# Nanobody substitutions at the surface of a cupin protein

The target was a cupin domain-containing protein from Dehalococcoidia, possibly a single domain of it.

Target sequence: MTTLDKLENIKHGPNIVELKPWKSIHDTITAPMITALGAKDIPESNLAIGFAYITKPETLGIETHQHPFDQWVFLIGGDGNNFLDFDADIEMYLDGETKKVNYPCYFFIPKGVAHCPLVIKRVGKPLIFIDARITEEASVRPS

Starting nanobody, numbered sequentially along the chain: EVQLVESGGGLVQAGGSLRLSCVASGIDIKTDELAWYRQPPGNERDWVATIYGKDTAYADSVKGRFTVSRDNAKNTLYLQMNSLEPEDTATYYCWDDLERIWGQGTLVTVSS

Structure prediction before any mutation:
């Protein structure tokens, strides 16, 4: 990989995008990610969604901030033979309070709600991190 | 190669104004969430403002004084900073959330 990875997937016609793992040297997350890039992949697609396989403690997301859009953050078990098997300790600052969870979950973060840091404090078994948002550019339909 | 390059920082007296620019190259920022963060000397990086499409959000400490905007034709993000206070002294960074990349920073010093 080059000094600064370019995040770019491979388009196979109008309906199929091959996801490439990539890792930004500018990010605090150490696991490689696979990312659907919304309209950058396919103009009509309005979903941007990132995936990471987390095997060790990580800080995901950065300083407390807000978005002008809704965001969904999932943490689920990474064992394909037993997806209910979840063994991690999670803390998320959300709307004035640090939420502590140790079960498979998602956080719905409404527009304008302060959130982060998201800290995976302990990873007893690997888990899957998913970060999803609706992209404005792909909203060629009336919003 | 993908880069974000901030400029427009400098020394300014309290009550003054500055406009910061962040020029992107190697990517088209049109569809991206873009943000400004700042790192005061000796402190952690703090979120300042975010723009996504036409929607914006601001940290409470800068609301009413700072305005984030962008010019898609110039592939540039801006931060207009008015009514500057000494507490605004920091290195200011731009961030592209989709591409997950920081700029290199521009220093703003606000003297009392």
């Amino acid at each position: 990989m080059t000094t600064l990875d370019k995040l770019e997937n491979i388009k196979h016609g109008p309906n199929i995008v091959e996801l490439k793992p990539w890792k930004s040297i500018h990010d605090t997350i150490t696991a490689p990610m696979i990312t659907a890039l919304g309209a950058k992949d396919i103009p009509e697609s309005n979903l941007a969604i990132g995936f990471a396989y987390i095997t060790k403690p990580e800080t995901l997301g950065i300083e407390t901030h807000q978005h002008p859009f809704d965001q969904w953050v999932f943490l689920i078990g990474g064992d394909g033979n037993n997806f209910l098997d979840f063994d991690a300790d999670i803390e998320m600052y959300l709307d004035g309070e640090t939420k502590k969870v140790n079960y498979p979950c998602y956080f719905f973060i409404p527009k304008g709600v302060a959130h982060c840091p998201l800290v995976i404090k302990r990873v007893g078994k690997p888990l899957i991190f998913i970060d999803a948002r609706i992209t404005e550019e792909a909203s060629v339909r009336p919003s | 190669e993908v880069q974000l390059v901030e400029s427009g920082g400098g020394l300014v007296q309290a009550g003054g104004s500055l406009r910061l620019s962040c020029v992107a190259s190697g990517i088209d920022i049109k569809t991206d969430e873009l943000a400004w963060y700042r790192q005061p000397p000796g402190n952690e990086r703090d979120w300042v403002a975010t723009i996504y499409g036409k929607d914006t959000a601001y940290a409470d400490s800068v609301k009413g004084r700072f305005t984030v905007s962008r010019d898609n034709a110039k592939n540039t993000l801006y931060l207009q900073m008015n009514s500057l206070e000494p507490e605004d002294t920091a290195t200011y960074y731009c961030w592209d959330d989709l591409e997950r990349i920081w700029g290199q920073g521009t220093l703003v010093t606000v003297s009392s």

All structures and binding effects described here are model predictions, not experimental findings.

## The CDR1 edge and the surface around target Phe69

Once G26W was introduced, the predicted interaction strengthened. Gly26 in CDR1 had only grazed target Lys6, and tryptophan did no more, so direct contacts did not explain the gain. The effect may have been indirect, since binder Glu99 gained a hydrogen bond to the backbone of target Leu7, and binder Trp102 formed a backbone hydrogen bond to target His26. This variant became the parent, the design on which further substitutions were made.

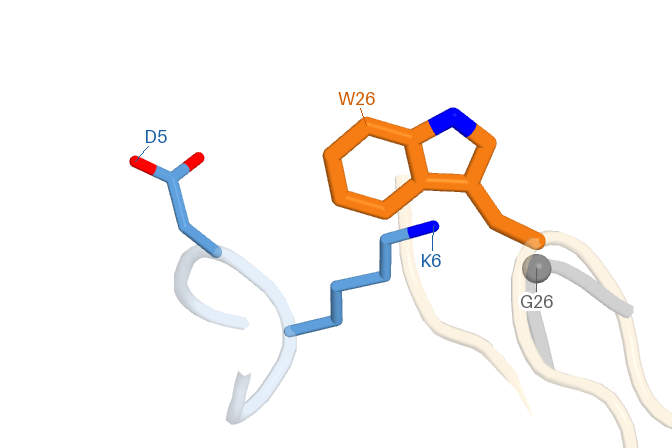
G26W near target Asp5 and Lys6, with the old side chain in gray, the new one in orange and target residues in blue. Each close-up shows one of several predicted models, with close polar atoms joined by dashes; the text goes by what most predictions agree on, which may be fewer bonds.

Variant Y52P led to a large loss of predicted affinity. Tyr52 in CDR2 had rested against target Phe69 and Thr135 and hydrogen-bonded to the backbone of Ile134 and Thr135. With proline, no reliable pose was found. Losing both ring and hydroxyl, while constraining the backbone, probably removed an anchor.

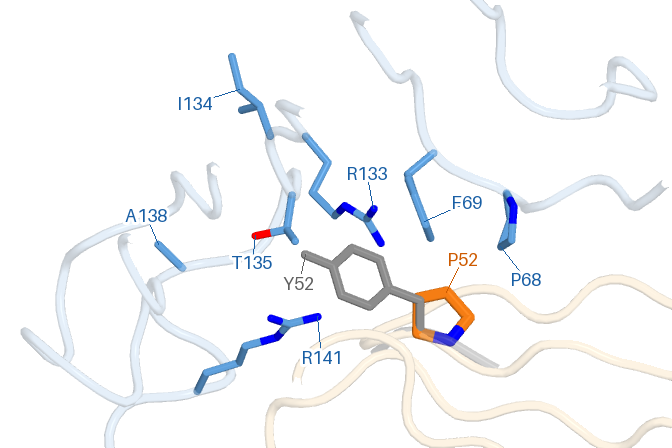
Y52P beside target Phe69, Ile134 and Thr135.

L98W was judged a gain in predicted binding. Leu98 in CDR3 had lain against target Leu37 and Lys40, whereas tryptophan reached Leu37, Ala48, Phe69 and Arg133. The broad indole likely filled this largely nonpolar patch more completely. Elsewhere, binder Thr31 met target Lys40, and binder Ala57 eased away from target Pro68. The substitution joined G26W in the parent.

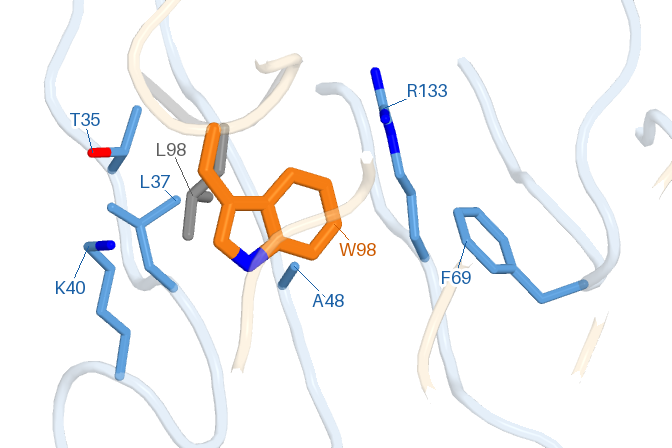
L98W among target Leu37, Lys40, Ala48, Phe69 and Arg133.

With E33Q, predicted binding deteriorated relative to the parent. Glu33 in CDR1 had formed a salt bridge with target Arg133, hydrogen-bonded to His67 and packed against His67 and Phe69. Glutamine kept the Phe69 contact but lost His67 and made only a hydrogen bond to Arg133. Binder Tyr37 and Trp95 also left target Ile62. Because the two side chains are so similar in shape, the negative charge appeared to matter.

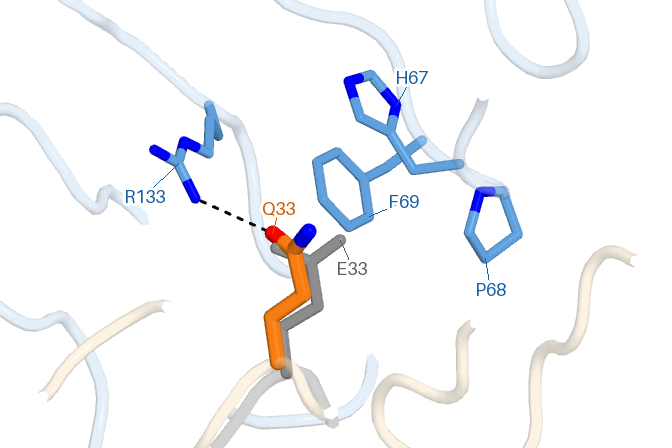
E33Q beside target His67, Phe69 and Arg133.

## CDR2 against target Gln66 and Pro68

After T50N was introduced, the predicted interaction remained about the same. Asparagine preserved the hydrogen bond from Thr50 to the backbone of target Gln66 but gave up the packing against Pro68. Binder Trp98 gained a hydrogen bond to the backbone of target Leu37, while the salt bridges from binder Glu33 to target Arg133 and binder Arg45 to target Glu63 disappeared. Another small polar residue thus seemed tolerable, but the parent kept threonine.

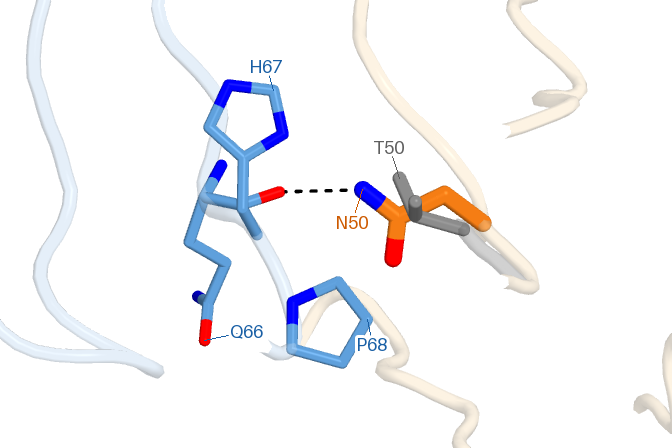
T50N next to target Gln66, His67 and Pro68.

Variant T50Q brought a steep drop in predicted affinity, and the complex could not be modelled with confidence. Glutamine is only one methylene longer than asparagine, which suggested that there was little spare room where Thr50 met target Gln66 and Pro68.

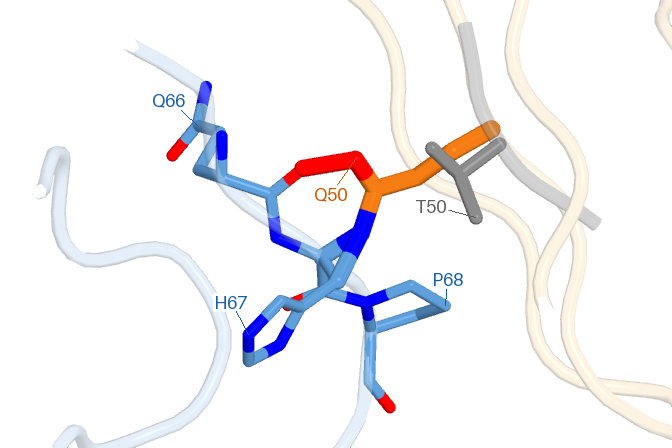
T50Q next to target Gln66, His67 and Pro68.

## CDR3 and its neighbouring loops

The predicted verdict on R100E was a large loss. Arg100 in CDR3 had packed on target Trp22, made a backbone hydrogen bond to Ser24 and formed a salt bridge with Asp27. Glutamate still contacted Trp22 and Ser24, but the bridge was gone, as were contacts from binder framework residues Tyr37 and Arg45 to target Ile62 and Glu63. Pairing with Asp27 apparently outweighed any cost of arginine sitting near the like-charged target Arg133.

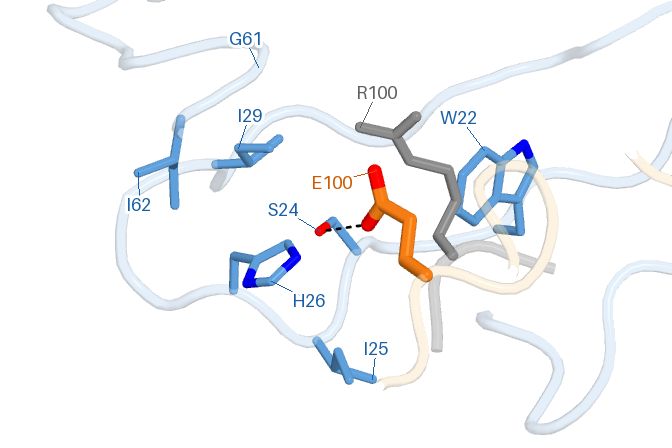
R100E near target Trp22, Ser24 and His26.

For E33W, predicted binding fell far below that of the parent, with no dependable pose. Tryptophan could not reproduce the salt bridge from Glu33 to target Arg133, and its bulk may have crowded His67 and Phe69. Like glutamine, it pointed to a need for an acidic residue here.

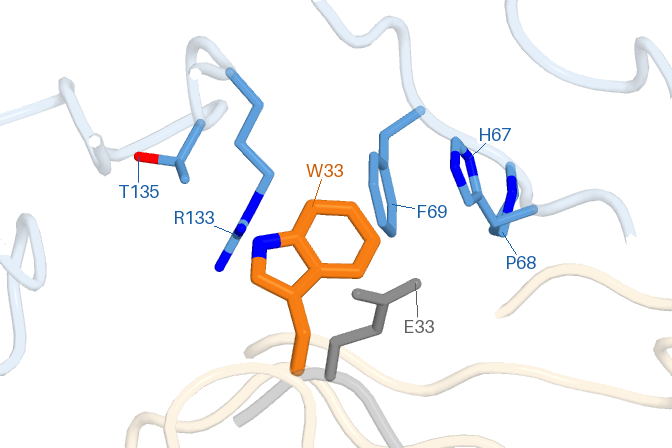
E33W beside target His67, Phe69 and Arg133.

Once I101K was introduced, the predicted interaction weakened sharply and no convincing complex emerged. Ile101 in CDR3 had only brushed target His26, too little contact to explain the result. Its branched, nonpolar side chain may have supported the shape of the loop in a way lysine could not.

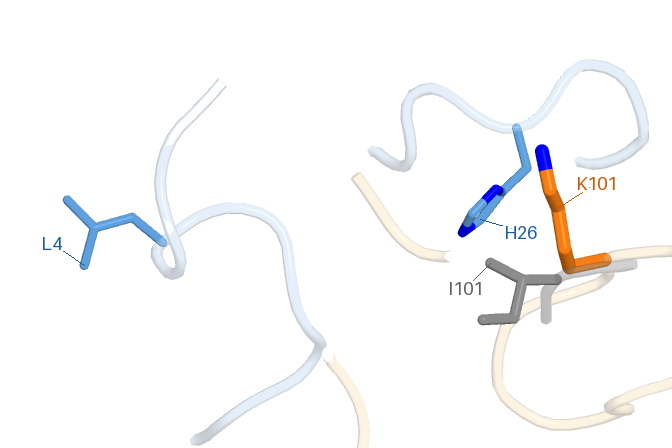
I101K near target Leu4 and His26.

Variant R100G lowered predicted affinity. In place of arginine's packing on target Trp22 and salt bridge to Asp27, glycine made only glancing contact with Trp22, Ile25 and His26. The pose shifted: binder Trp98 gained a backbone hydrogen bond to target Lys6, but packing on target His67 and Ile62 was lost. The penalty was smaller than with glutamate, perhaps because glycine removed a favorable charge without adding an opposing one.

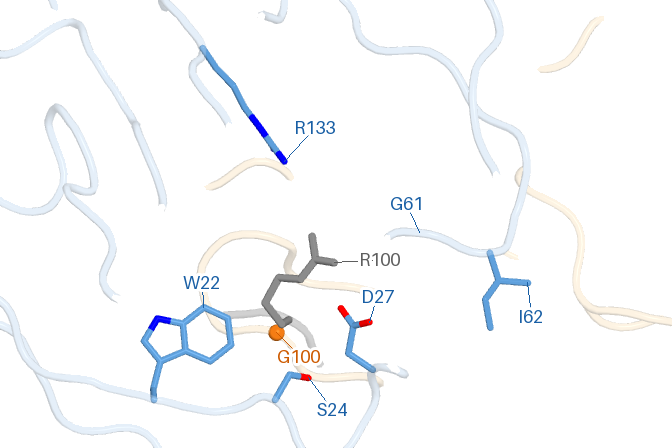
R100G near target Trp22, Ser24 and Asp27.

D55W came out as a large predicted loss, without a credible pose. Asp55 in CDR2 had packed against target Pro68 while lying close to the like-charged Glu136. Removing that charge might have seemed helpful, but tryptophan may have been too large for the site or disturbed the CDR2 turn.

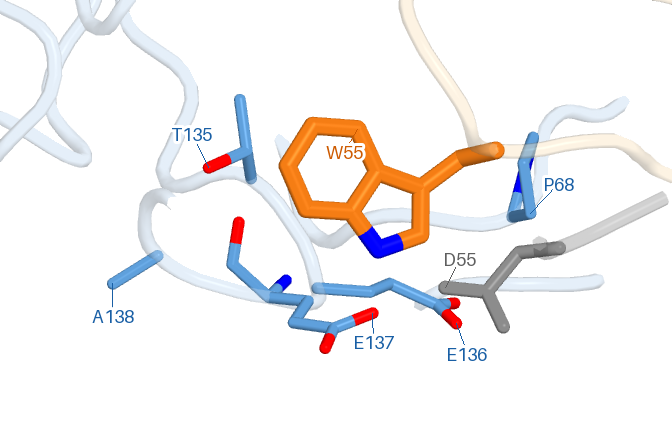
D55W beside target Pro68 and Glu136.

With I101P, predicted binding deteriorated greatly, and the binder could not be placed reliably. Again, the faint contact between Ile101 and target His26 offered no explanation. Proline restricts the backbone and lacks an amide hydrogen, so it too may have altered the conformation of CDR3.

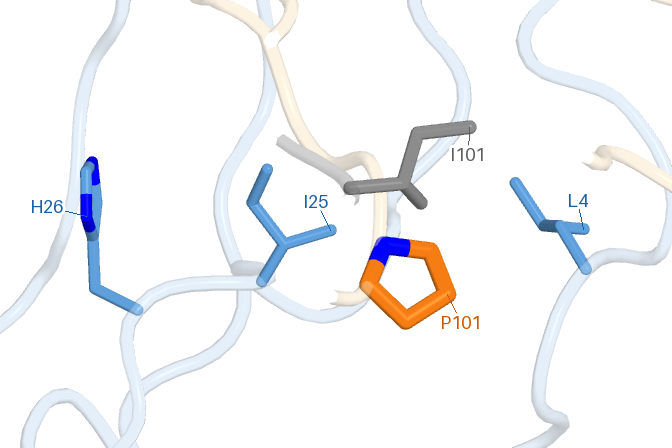
I101P near target Leu4, Ile25 and His26.

When D97W was introduced, the predicted interaction became far weaker and no trustworthy pose remained. Asp97 in CDR3 had formed a salt bridge with target Arg133, the same partner that binder Glu33 engaged. Tryptophan probably both broke this pairing and overfilled the space.

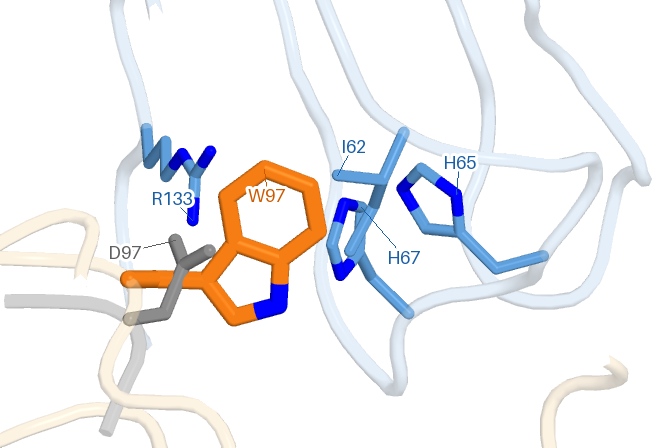
D97W among target Ile62, His65, His67 and Arg133.

Variant W98Y caused a large fall in predicted affinity and left the pose uncertain. Trp98 had spanned target Leu37, Ala48, Phe69 and Arg133. Since leucine had supported a pose here, smaller size alone could not account for the result. Tyrosine's shape, or its hydroxyl in a largely nonpolar patch, may have fitted poorly.

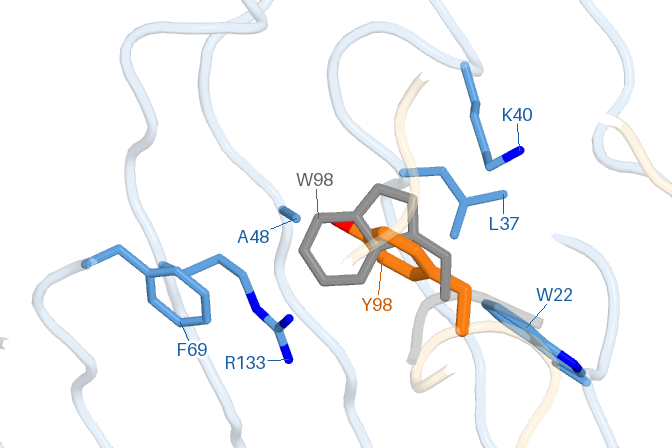
W98Y among target Leu37, Ala48, Phe69 and Arg133.

## The target's Gln66–Pro68 loop and the region around Trp22

T50I was assessed as a large predicted loss and gave no reliable complex. Isoleucine is branched like threonine, but it is larger and has no hydroxyl to offer the backbone of target Gln66. Together with the asparagine and glutamine variants, this suggested that the position needed both compactness and polarity.

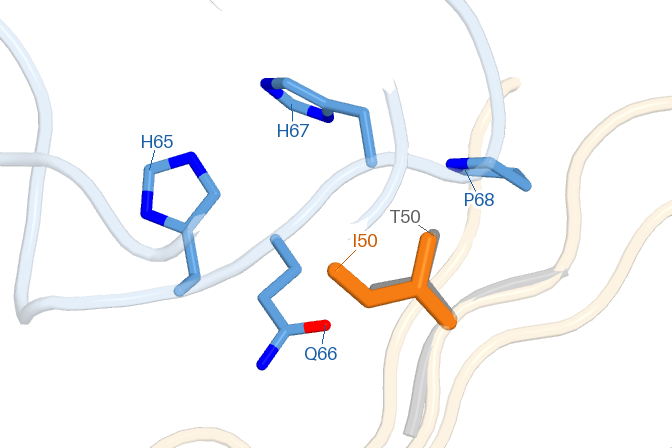
T50I laid onto the parent's pose, beside target Gln66, His67 and Pro68.

For R100W, predicted binding was far poorer than for the parent, and no pose could be assigned with confidence. An indole might in principle have packed against target Trp22, but it could not replace arginine's salt bridge to Asp27. All three replacements lacked that positive charge, and rigid bulk may have added to the cost here.

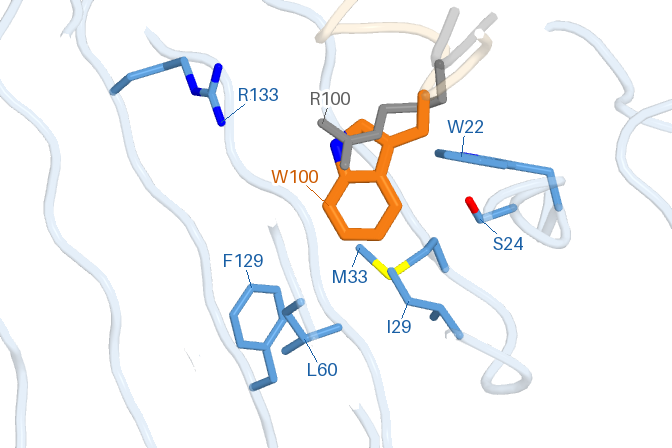
R100W near target Trp22, Ser24 and Arg133.

Once A57V was introduced, the predicted interaction strengthened greatly. Ala57 in CDR2 had scarcely reached target His67 and Pro68, whereas valine packed against Gln66, His67 and Pro68. Its two extra methyl groups likely closed a gap against this loop. Binder Trp98 also gained contact with target Lys40, although binder Tyr37 and Trp95 stopped packing on target Ile62, as did binder Arg45 on target Glu63. The substitution was carried into the parent.

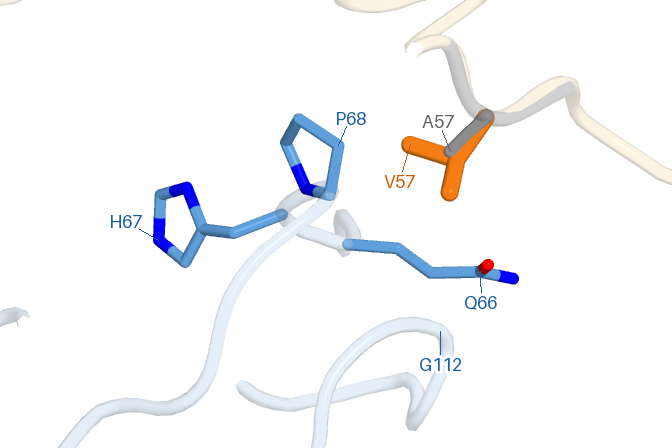
A57V beside target Gln66, His67 and Pro68.

Variant T50R, made on this new parent, produced a large loss of predicted affinity and no convincing pose. Thr50 had still been hydrogen-bonding to the backbone of target Gln66 and packing on Pro68. Arginine can donate hydrogen bonds, but it was probably much too long for a site that had not accommodated glutamine.

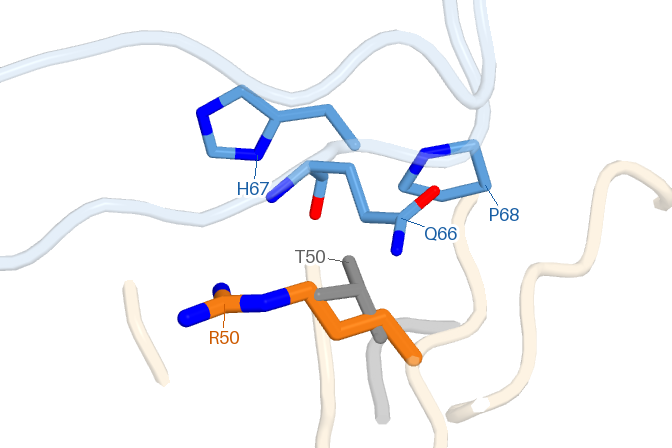
T50R next to target Gln66, His67 and Pro68.

## The whole interface

The best design carried G26W/L98W/A57V. It had a confidently modelled interface and was predicted to bind far better than the starting nanobody.

Final sequence: EVQLVESGGGLVQAGGSLRLSCVASWIDIKTDELAWYRQPPGNERDWVATIYGKDTVYADSVKGRFTVSRDNAKNTLYLQMNSLEPEDTATYYCWDDWERIWGQGTLVTVSS

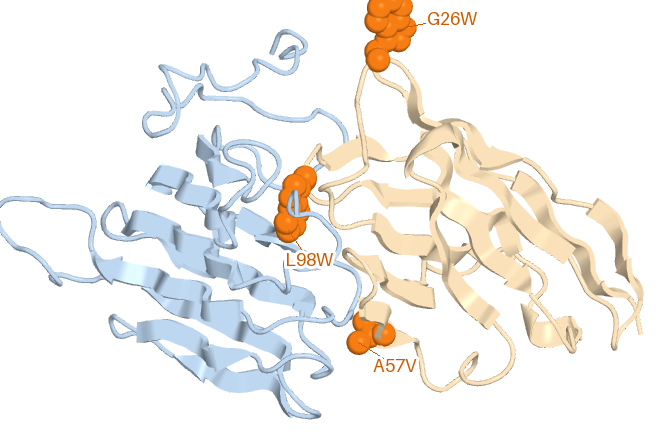
The final complex, with the target in pale blue, the binder in pale orange and the side chains that differ from the start as orange spheres.

## What this target wants from a binder

The predictions favored a charged core with closely fitted packing around it. Acidic side chains at binder positions 33 and 97 paired with target Arg133, and arginine at 100 paired with target Asp27 while resting on Trp22. Binder Asp32 and Glu99 added salt bridges to target Lys40, though neither was varied.

Tryptophan was preferred at binder position 98, covering the patch around target Leu37, Ala48 and Phe69, with Tyr52 meeting target Phe69 and Thr135. Along the target's Gln66–Pro68 loop, the predictions favored valine at 57 and a small polar residue, threonine or asparagine, at 50. They also favored tryptophan at 26 and keeping Asp55 and Ile101, for reasons the direct contacts left unclear.

The changes to avoid, according to the predictions, were removing the charges at 33, 97 or 100, placing a longer or nonpolar residue at 50, putting proline at 52 or 101 or lysine at 101, and treating tyrosine as a stand-in for Trp98. Added bulk appeared useful where it extended loose or nonpolar contacts, and costly where it displaced a salt bridge or a snug polar residue.